Student: The target is a DUF302 domain-containing protein from Vibrionaceae: MTTKIKRFLIATAILMNTQATFSAEEKVEQLGLFTNVGSACPFTIDQVYNAVEGEFVRARVKPSDNLLFNLNISVSCIAITNQAGNKTGYAVSYDIRYGTKMEGETNVLIETPQYGSMLVGGDGAGSSLFFINAIKNSTSSALTDFLKMTME

The starting minibinder is: GIRKIEIDLSDFKRKDDDDDEDEYERFLELLKKLKKEFENEVGTEVKIYIDDDDPYIFIFEYEDDDDDEDILEIVKNVLSNIIDELN

Structure prediction before any mutation:
């Protein structure tokens, strides 16, 4: 074997490794996305899903229908009433945790880390934005941690 | 562990022809009442922080060792009392 052939084989191996590395680095991460929104909430499941999906896009994470490993977003609301019985606000609890879900079964949630919180606001459009933004921000934190895990 | 509740009270502020600073001071007095009622319900000290950007957003922080499912009902009941005083 001449030195030219050895140099060609080494360069080919480097290019193959570089292409494999490049292809792996270009991969878009995927994460299952499971959402649930209580009927008492002043916003819809579609509003929550669209806001959360936006954070997936910004993080370059593709939401997947495969829920074997998923980010679970569950939102529960209770209306706040005055003494006259009129709704004036909401208390909102949202739970953001990773989970695993088999088809036809309940999502099994991983206890830590947890990104959920509790919110209180009025019944106006400004409060609905406040609620949605809080859920978005907590979703962003979870996706940041997900991406950190994929770097290891 | 430590729990945090974010409370946006901007929809409950009273619109008045009076000085906005006087209305905000009245609002802070009602917030002190909310703090005490909440502390009575949760059984521990509650710390309050004001959001850096919105003076009507408050963060209630307290130690929670146990189940926090009752917390939605606690917040509902406490806020219902304060809402009537805002009127």

All structures and outcomes here are predictions, with no experimental measurements behind them.

How does the mutant combining Asp8Ser, Asp11Glu, Phe12Trp and Asp84Asn fare?

Tutor: It scores about the same, so the starting design remains the parent. In the binder's loop, Glu11 adds hydrogen bonds to the backbone of target Gly126 and Ser127, while Trp12 spreads beyond target Thr88 and Gly122 to Gly89, Val120 and Gly121. Ser8 and Asn84 preserve the old interactions. The extra contacts bring no evident benefit.

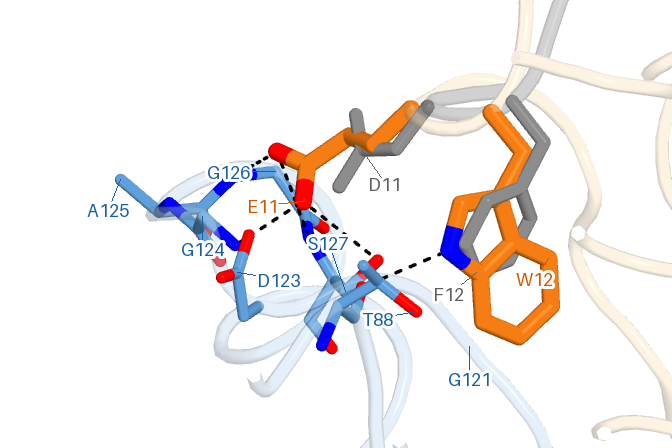
Asp11Glu and Phe12Trp near target Thr88, Gly124 and Ser127, with old side chains gray, new ones orange and target residues blue. Each close-up shows one of several predicted models, with close polar atoms joined by dashes; the description keeps to bonds found in a majority of the models.

Student: What about Ile57Val with Ile71Leu?

Tutor: The pair is computed to be neutral and is not kept. Binder position 57, in the third strand, still touches target Phe130, and position 71, in the second helix, still meets target Met118. Both seem to tolerate a similar hydrophobic side chain.

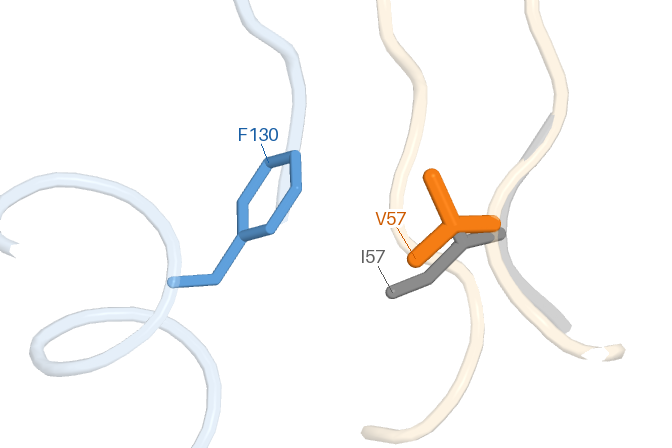
Ile57Val beside target Phe130.

Student: And Lys4Tyr, Ile5Asp, Leu72Val and Glu73Tyr together?

Tutor: That is a large predicted loss, and the mutant cannot be placed reliably. In the parent, Lys4's backbone hydrogen-bonds to target Ser117, Ile5 rests on target Met118, and Leu72 nestles among target Ile78, Ala91, Val92, Ser93 and Met118. Glu73 is peripheral. Adding charge beside the methionine and shortening the leucine could both spoil this largely nonpolar patch.

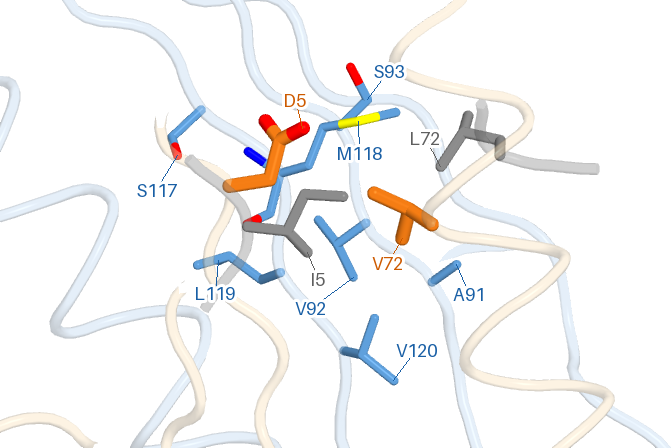
Leu72Val and Ile5Asp, overlaid on the parent's pose, near target Ala91, Ser93 and Met118.

Student: How do Lys4Arg and Phe12Ser do?

Tutor: They are expected to hurt, and the binding pose becomes uncertain. Arginine retains the first strand's backbone and charge, whereas serine removes the ring lying against target Thr88 and Gly122. The missing ring is the likelier cause, though it is not isolated.

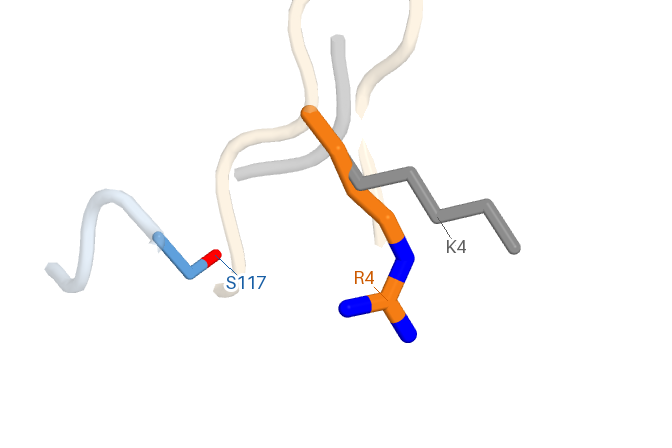
Lys4Arg next to target Ser117.

Student: What does Glu25Gln do?

Tutor: The prediction hardly moves, and the parent stays. Neither side chain at this position in the binder's first helix has a lasting contact with the target.

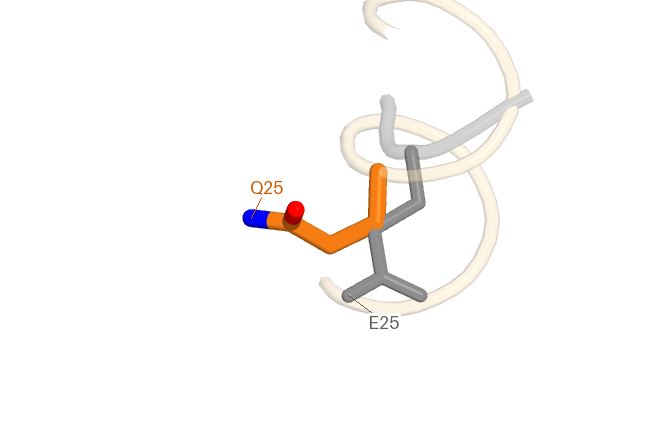
Glu25Gln, with no target residue close enough to show.

Student: And Ile71Leu alone?

Tutor: It is level with the parent by the score and is set aside. Leucine touches target Met118 as isoleucine does, with the same size and nonpolar character.

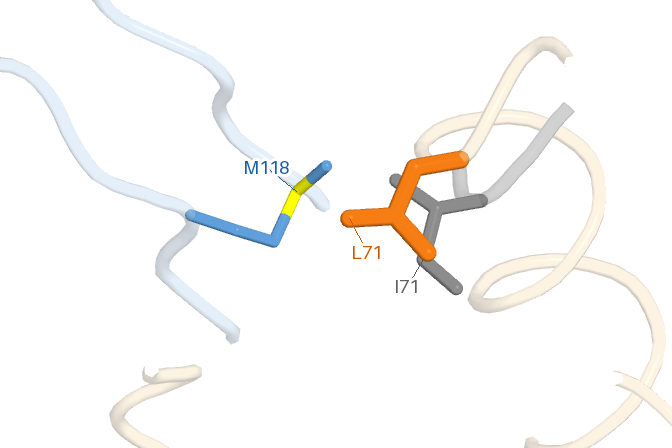
Ile71Leu against target Met118.

Student: Suppose Phe12Asp accompanies Ile71Leu?

Tutor: That is computed to be unfavorable, with no dependable pose. Since Ile71Leu alone is neutral, Phe12Asp is implicated. A small carboxylate probably cannot replace the ring's cover over target Thr88 and Gly122 in this parent.

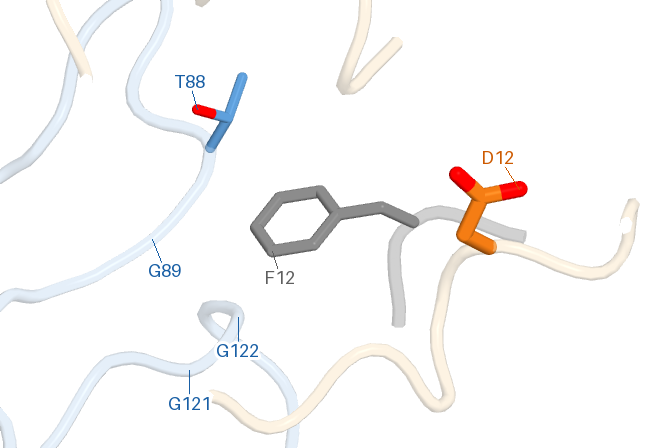
Phe12Asp near target Thr88, Gly89, Gly121 and Gly122.

Student: What happens with Asp11Leu?

Tutor: A predicted loss follows. The parent's Asp11 hydrogen-bonds to target Ser127 and the backbone of Gly124, despite the like charge of target Asp123 nearby. Leucine cannot make those side-chain bonds, which may outweigh any relief from repulsion, but its pose is too uncertain to tell.

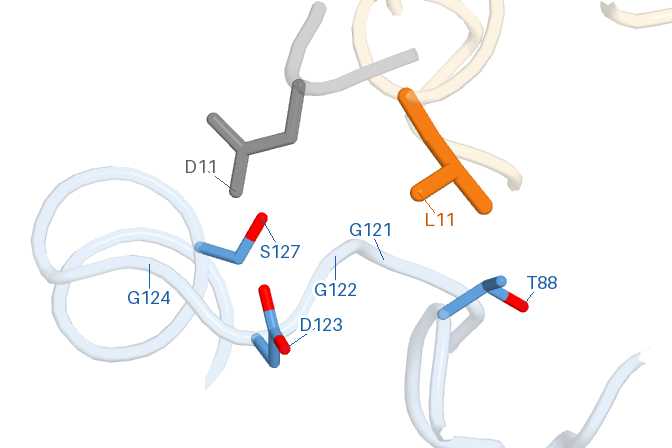
Asp11Leu near target Asp123, Gly124 and Ser127.

Student: How about Phe12Glu, Ile57Val, Ile71Leu and Ile83Phe?

Tutor: This mutant is inferior by the score and has no trustworthy placement. The replacements at 57 and 71 are neutral as a pair, which points toward the others. In the parent, Phe12 and the second helix's Ile83 both touch target Thr88, so changing both may disturb packing there in this background.

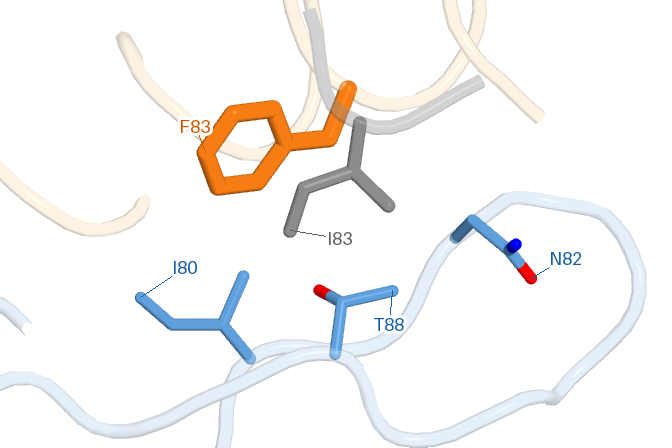
Ile83Phe near target Ile80, Asn82 and Thr88.

Student: What does Leu79Phe do?

Tutor: It gives a large predicted gain and becomes the parent. From the second helix, both leucine and phenylalanine contact target Ile80 and Val120. The partners are unchanged, so the inference is that the larger ring fills the space between these hydrophobic residues more completely.

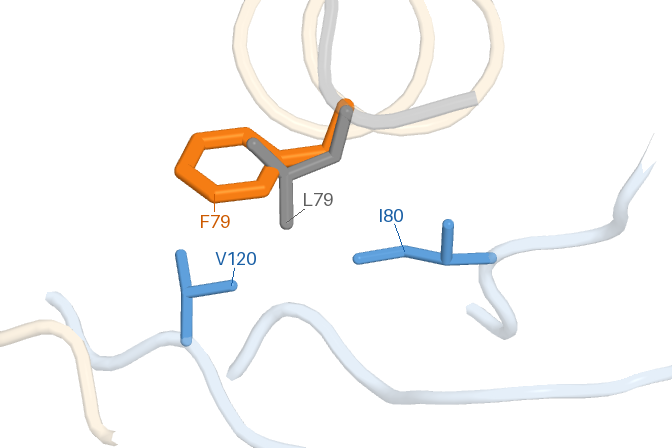
Leu79Phe with target Ile80 and Val120.

Student: And Glu6Arg with Leu72Arg?

Tutor: These are expected to hurt and are dropped. Arg6 keeps the first strand's backbone pairing with target Met118 and Val120. Arg72 gains a hydrogen bond to target Ser76 but loses touch with Val92, and brings charge against target Ile78, Ala91 and Met118. Burying that charge plausibly costs more than the bond returns.

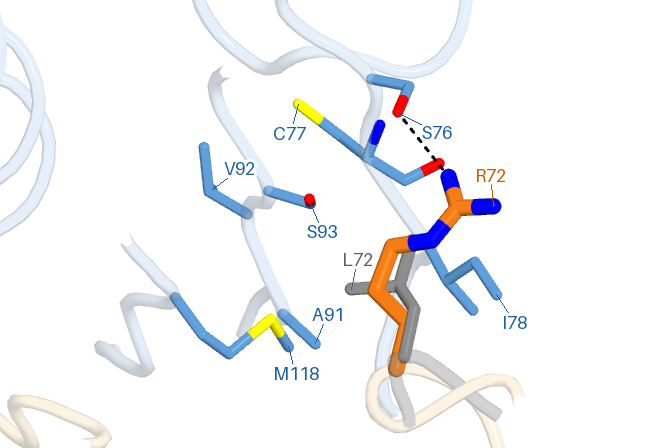
Leu72Arg among target Ser76, Ile78, Ala91 and Met118.

Student: What about Glu6Leu with Lys76Ala?

Tutor: The pair is computed to be favorable and joins Phe79 in the parent. Leu6 keeps the backbone pairing and the contact with target Leu119, and now reaches target Phe130, a suitable nonpolar neighbor. Ala76 still touches target Ile78, without lysine's charge. Elsewhere, binder Asp8 gains a hydrogen bond to target Ser127, while binder Ser80 loses its bond to target Thr81. Either replacement could be responsible.

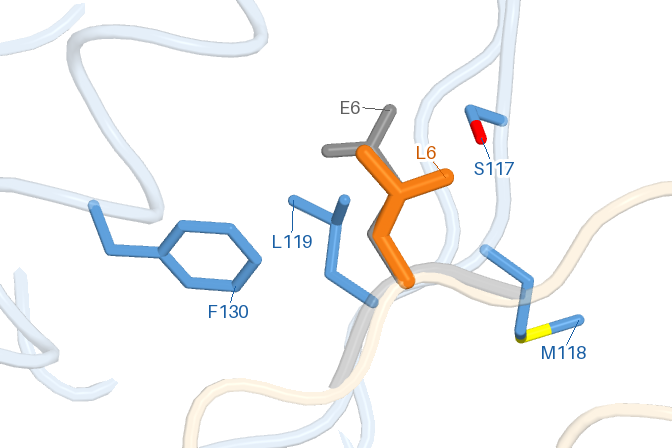
Glu6Leu near target Met118, Leu119 and Phe130.

Student: How do Asp11Glu, Phe12Glu, Ser80Gly and Ile83Phe fare together?

Tutor: They are superior by the score, and all are carried forward. Where Ile83 meets target Ile80, Asn82 and Thr88, Phe83 lies across Thr88, Gly89, Val120, Gly121 and Gly122. Glycines leave their backbone exposed, which suits a flat ring. Meanwhile, Glu12 has no stable target contact, Glu11 trades its predecessor's hydrogen bonds for a touch on target Gly126, and position 80 stays marginal. Binder Lys4 gains backbone pairing with target Met118.

Phe83 may take over the surface that Phe12 vacates. Yet Phe12Glu and Ile83Phe also occur together in an earlier losing mutant, so context seems to matter, perhaps Phe79 or Gly80.

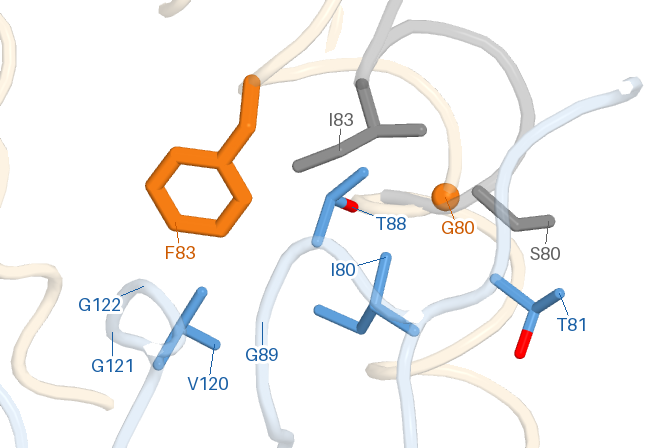
Ile83Phe and Ser80Gly near target Ile80, Thr88, Gly89 and Gly121.

Student: What does Ile71Leu do in this parent?

Tutor: It is again neutral in the predictions and is not adopted. Leu71 stays on target Met118, which gains a contact from binder Val75 and loses that from binder Tyr62.

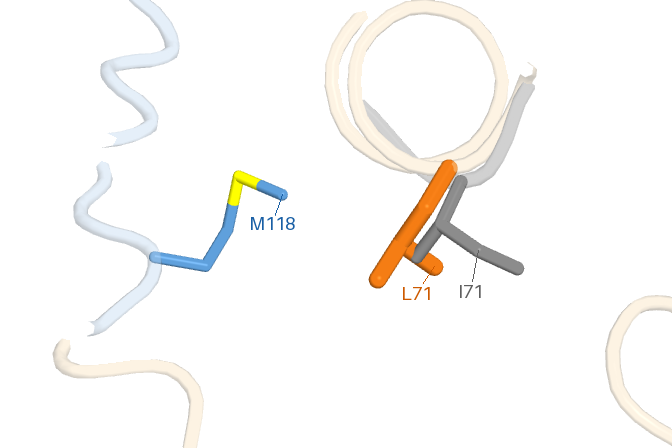
Ile71Leu beside target Met118.

Student: And Ile48Leu along with Ile71Leu?

Tutor: No real change is predicted, so the parent stands. Position 48, in the binder's second strand, does not steadily engage the target either way, and Leu71 maintains the contact with target Met118.

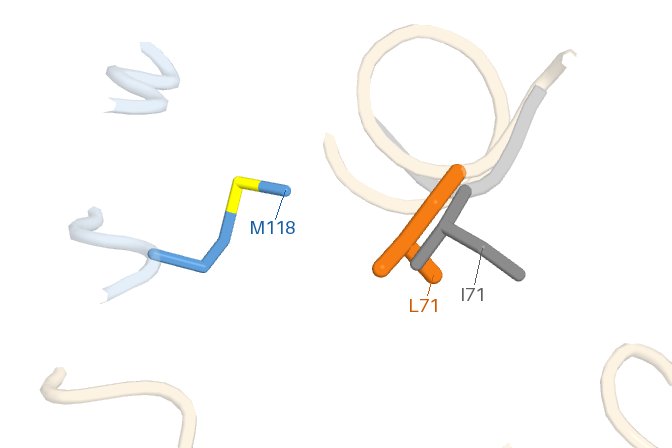
Ile71Leu and neighboring target Met118.

Student: What about Asp68Asn?

Tutor: It is expected neither to help nor to hurt, and is left out. This binder loop position lacks a persistent target partner with or without its charge.

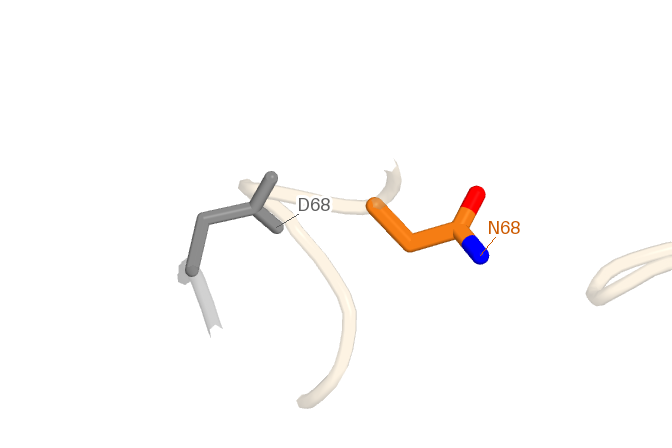
Asp68Asn, with the parent overlaid on the mutant's pose and no target residue near enough to draw.

Student: How do Asp8Tyr, Glu11Arg, Leu72Glu and Phe83Lys do?

Tutor: They are computed to be strongly unfavorable. Tyr8 adds contacts with target Gly126 and Ser127, but Arg11 disengages. Glu72 hydrogen-bonds to target Ser76 while giving up Cys77, Ala91 and Val92, and Lys83 retains only target Thr88. Putting charges at both of these broad packing sites probably does much of the damage.

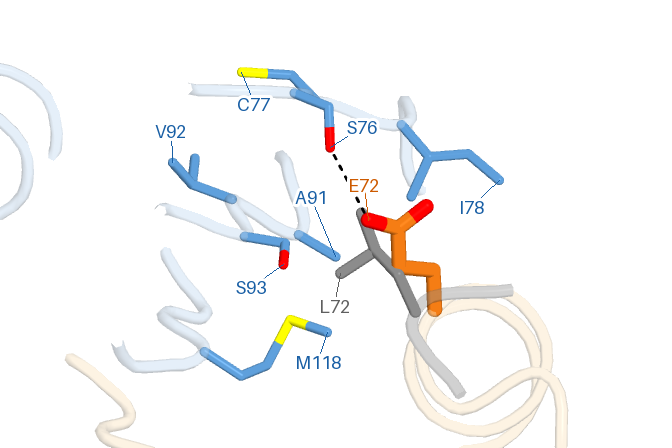
Leu72Glu among target Ser76, Ile78, Ser93 and Met118.

Student: And Leu28Phe with Asp51Lys?

Tutor: The result is a predicted loss. Neither position, in the binder's first helix and a loop respectively, holds a target contact before or after. Binder Lys4 loses its hydrogen bonds and binder Ile57 leaves target Phe130, while other contacts appear. The contacts do not explain how these replacements cause that.

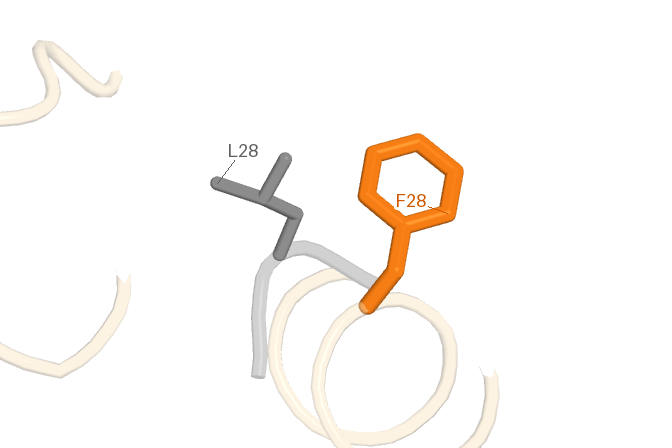
Leu28Phe, with no target residue within drawing range.

Student: Which design is best overall?

Tutor: The parent carrying Glu6Leu, Asp11Glu, Phe12Glu, Lys76Ala, Leu79Phe, Ser80Gly and Ile83Phe, which is far superior to the start by the score: GIRKILIDLSEEKRKDDDDDEDEYERFLELLKKLKKEFENEVGTEVKIYIDDDDPYIFIFEYEDDDDDEDILEIVANVFGNIFDELN

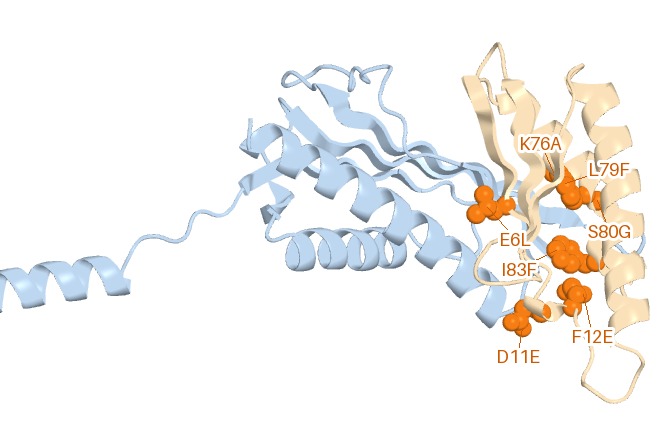
The whole final complex, with the target pale blue, the binder pale orange and side chains that differ from the start as orange spheres.

Student: What does this target want from a binder?

Tutor: The predictions favor a strand whose backbone pairs with target Met118 and Val120 through binder positions 4, 6 and 8, alongside a helix with a hydrophobic face. The clearest evidence is for phenylalanine at binder 79, against target Val120. Leucine at 72 appears to suit the patch around target Ile78, Ala91 and Met118. Leucine at 6, alanine at 76 and phenylalanine at 83, the last covering the target's glycine-rich surface, are favored within combinations.

The predictions disfavor mutants with charge at binder 5, 72 or 83, though those replacements never come alone. They also disfavor leucine at 11, and tolerate losing the ring at 12 only in the design with rings at both 79 and 83. Conservative swaps at 57 and 71 offer little, and extra hydrogen bonds are not expected to make up for lost nonpolar packing.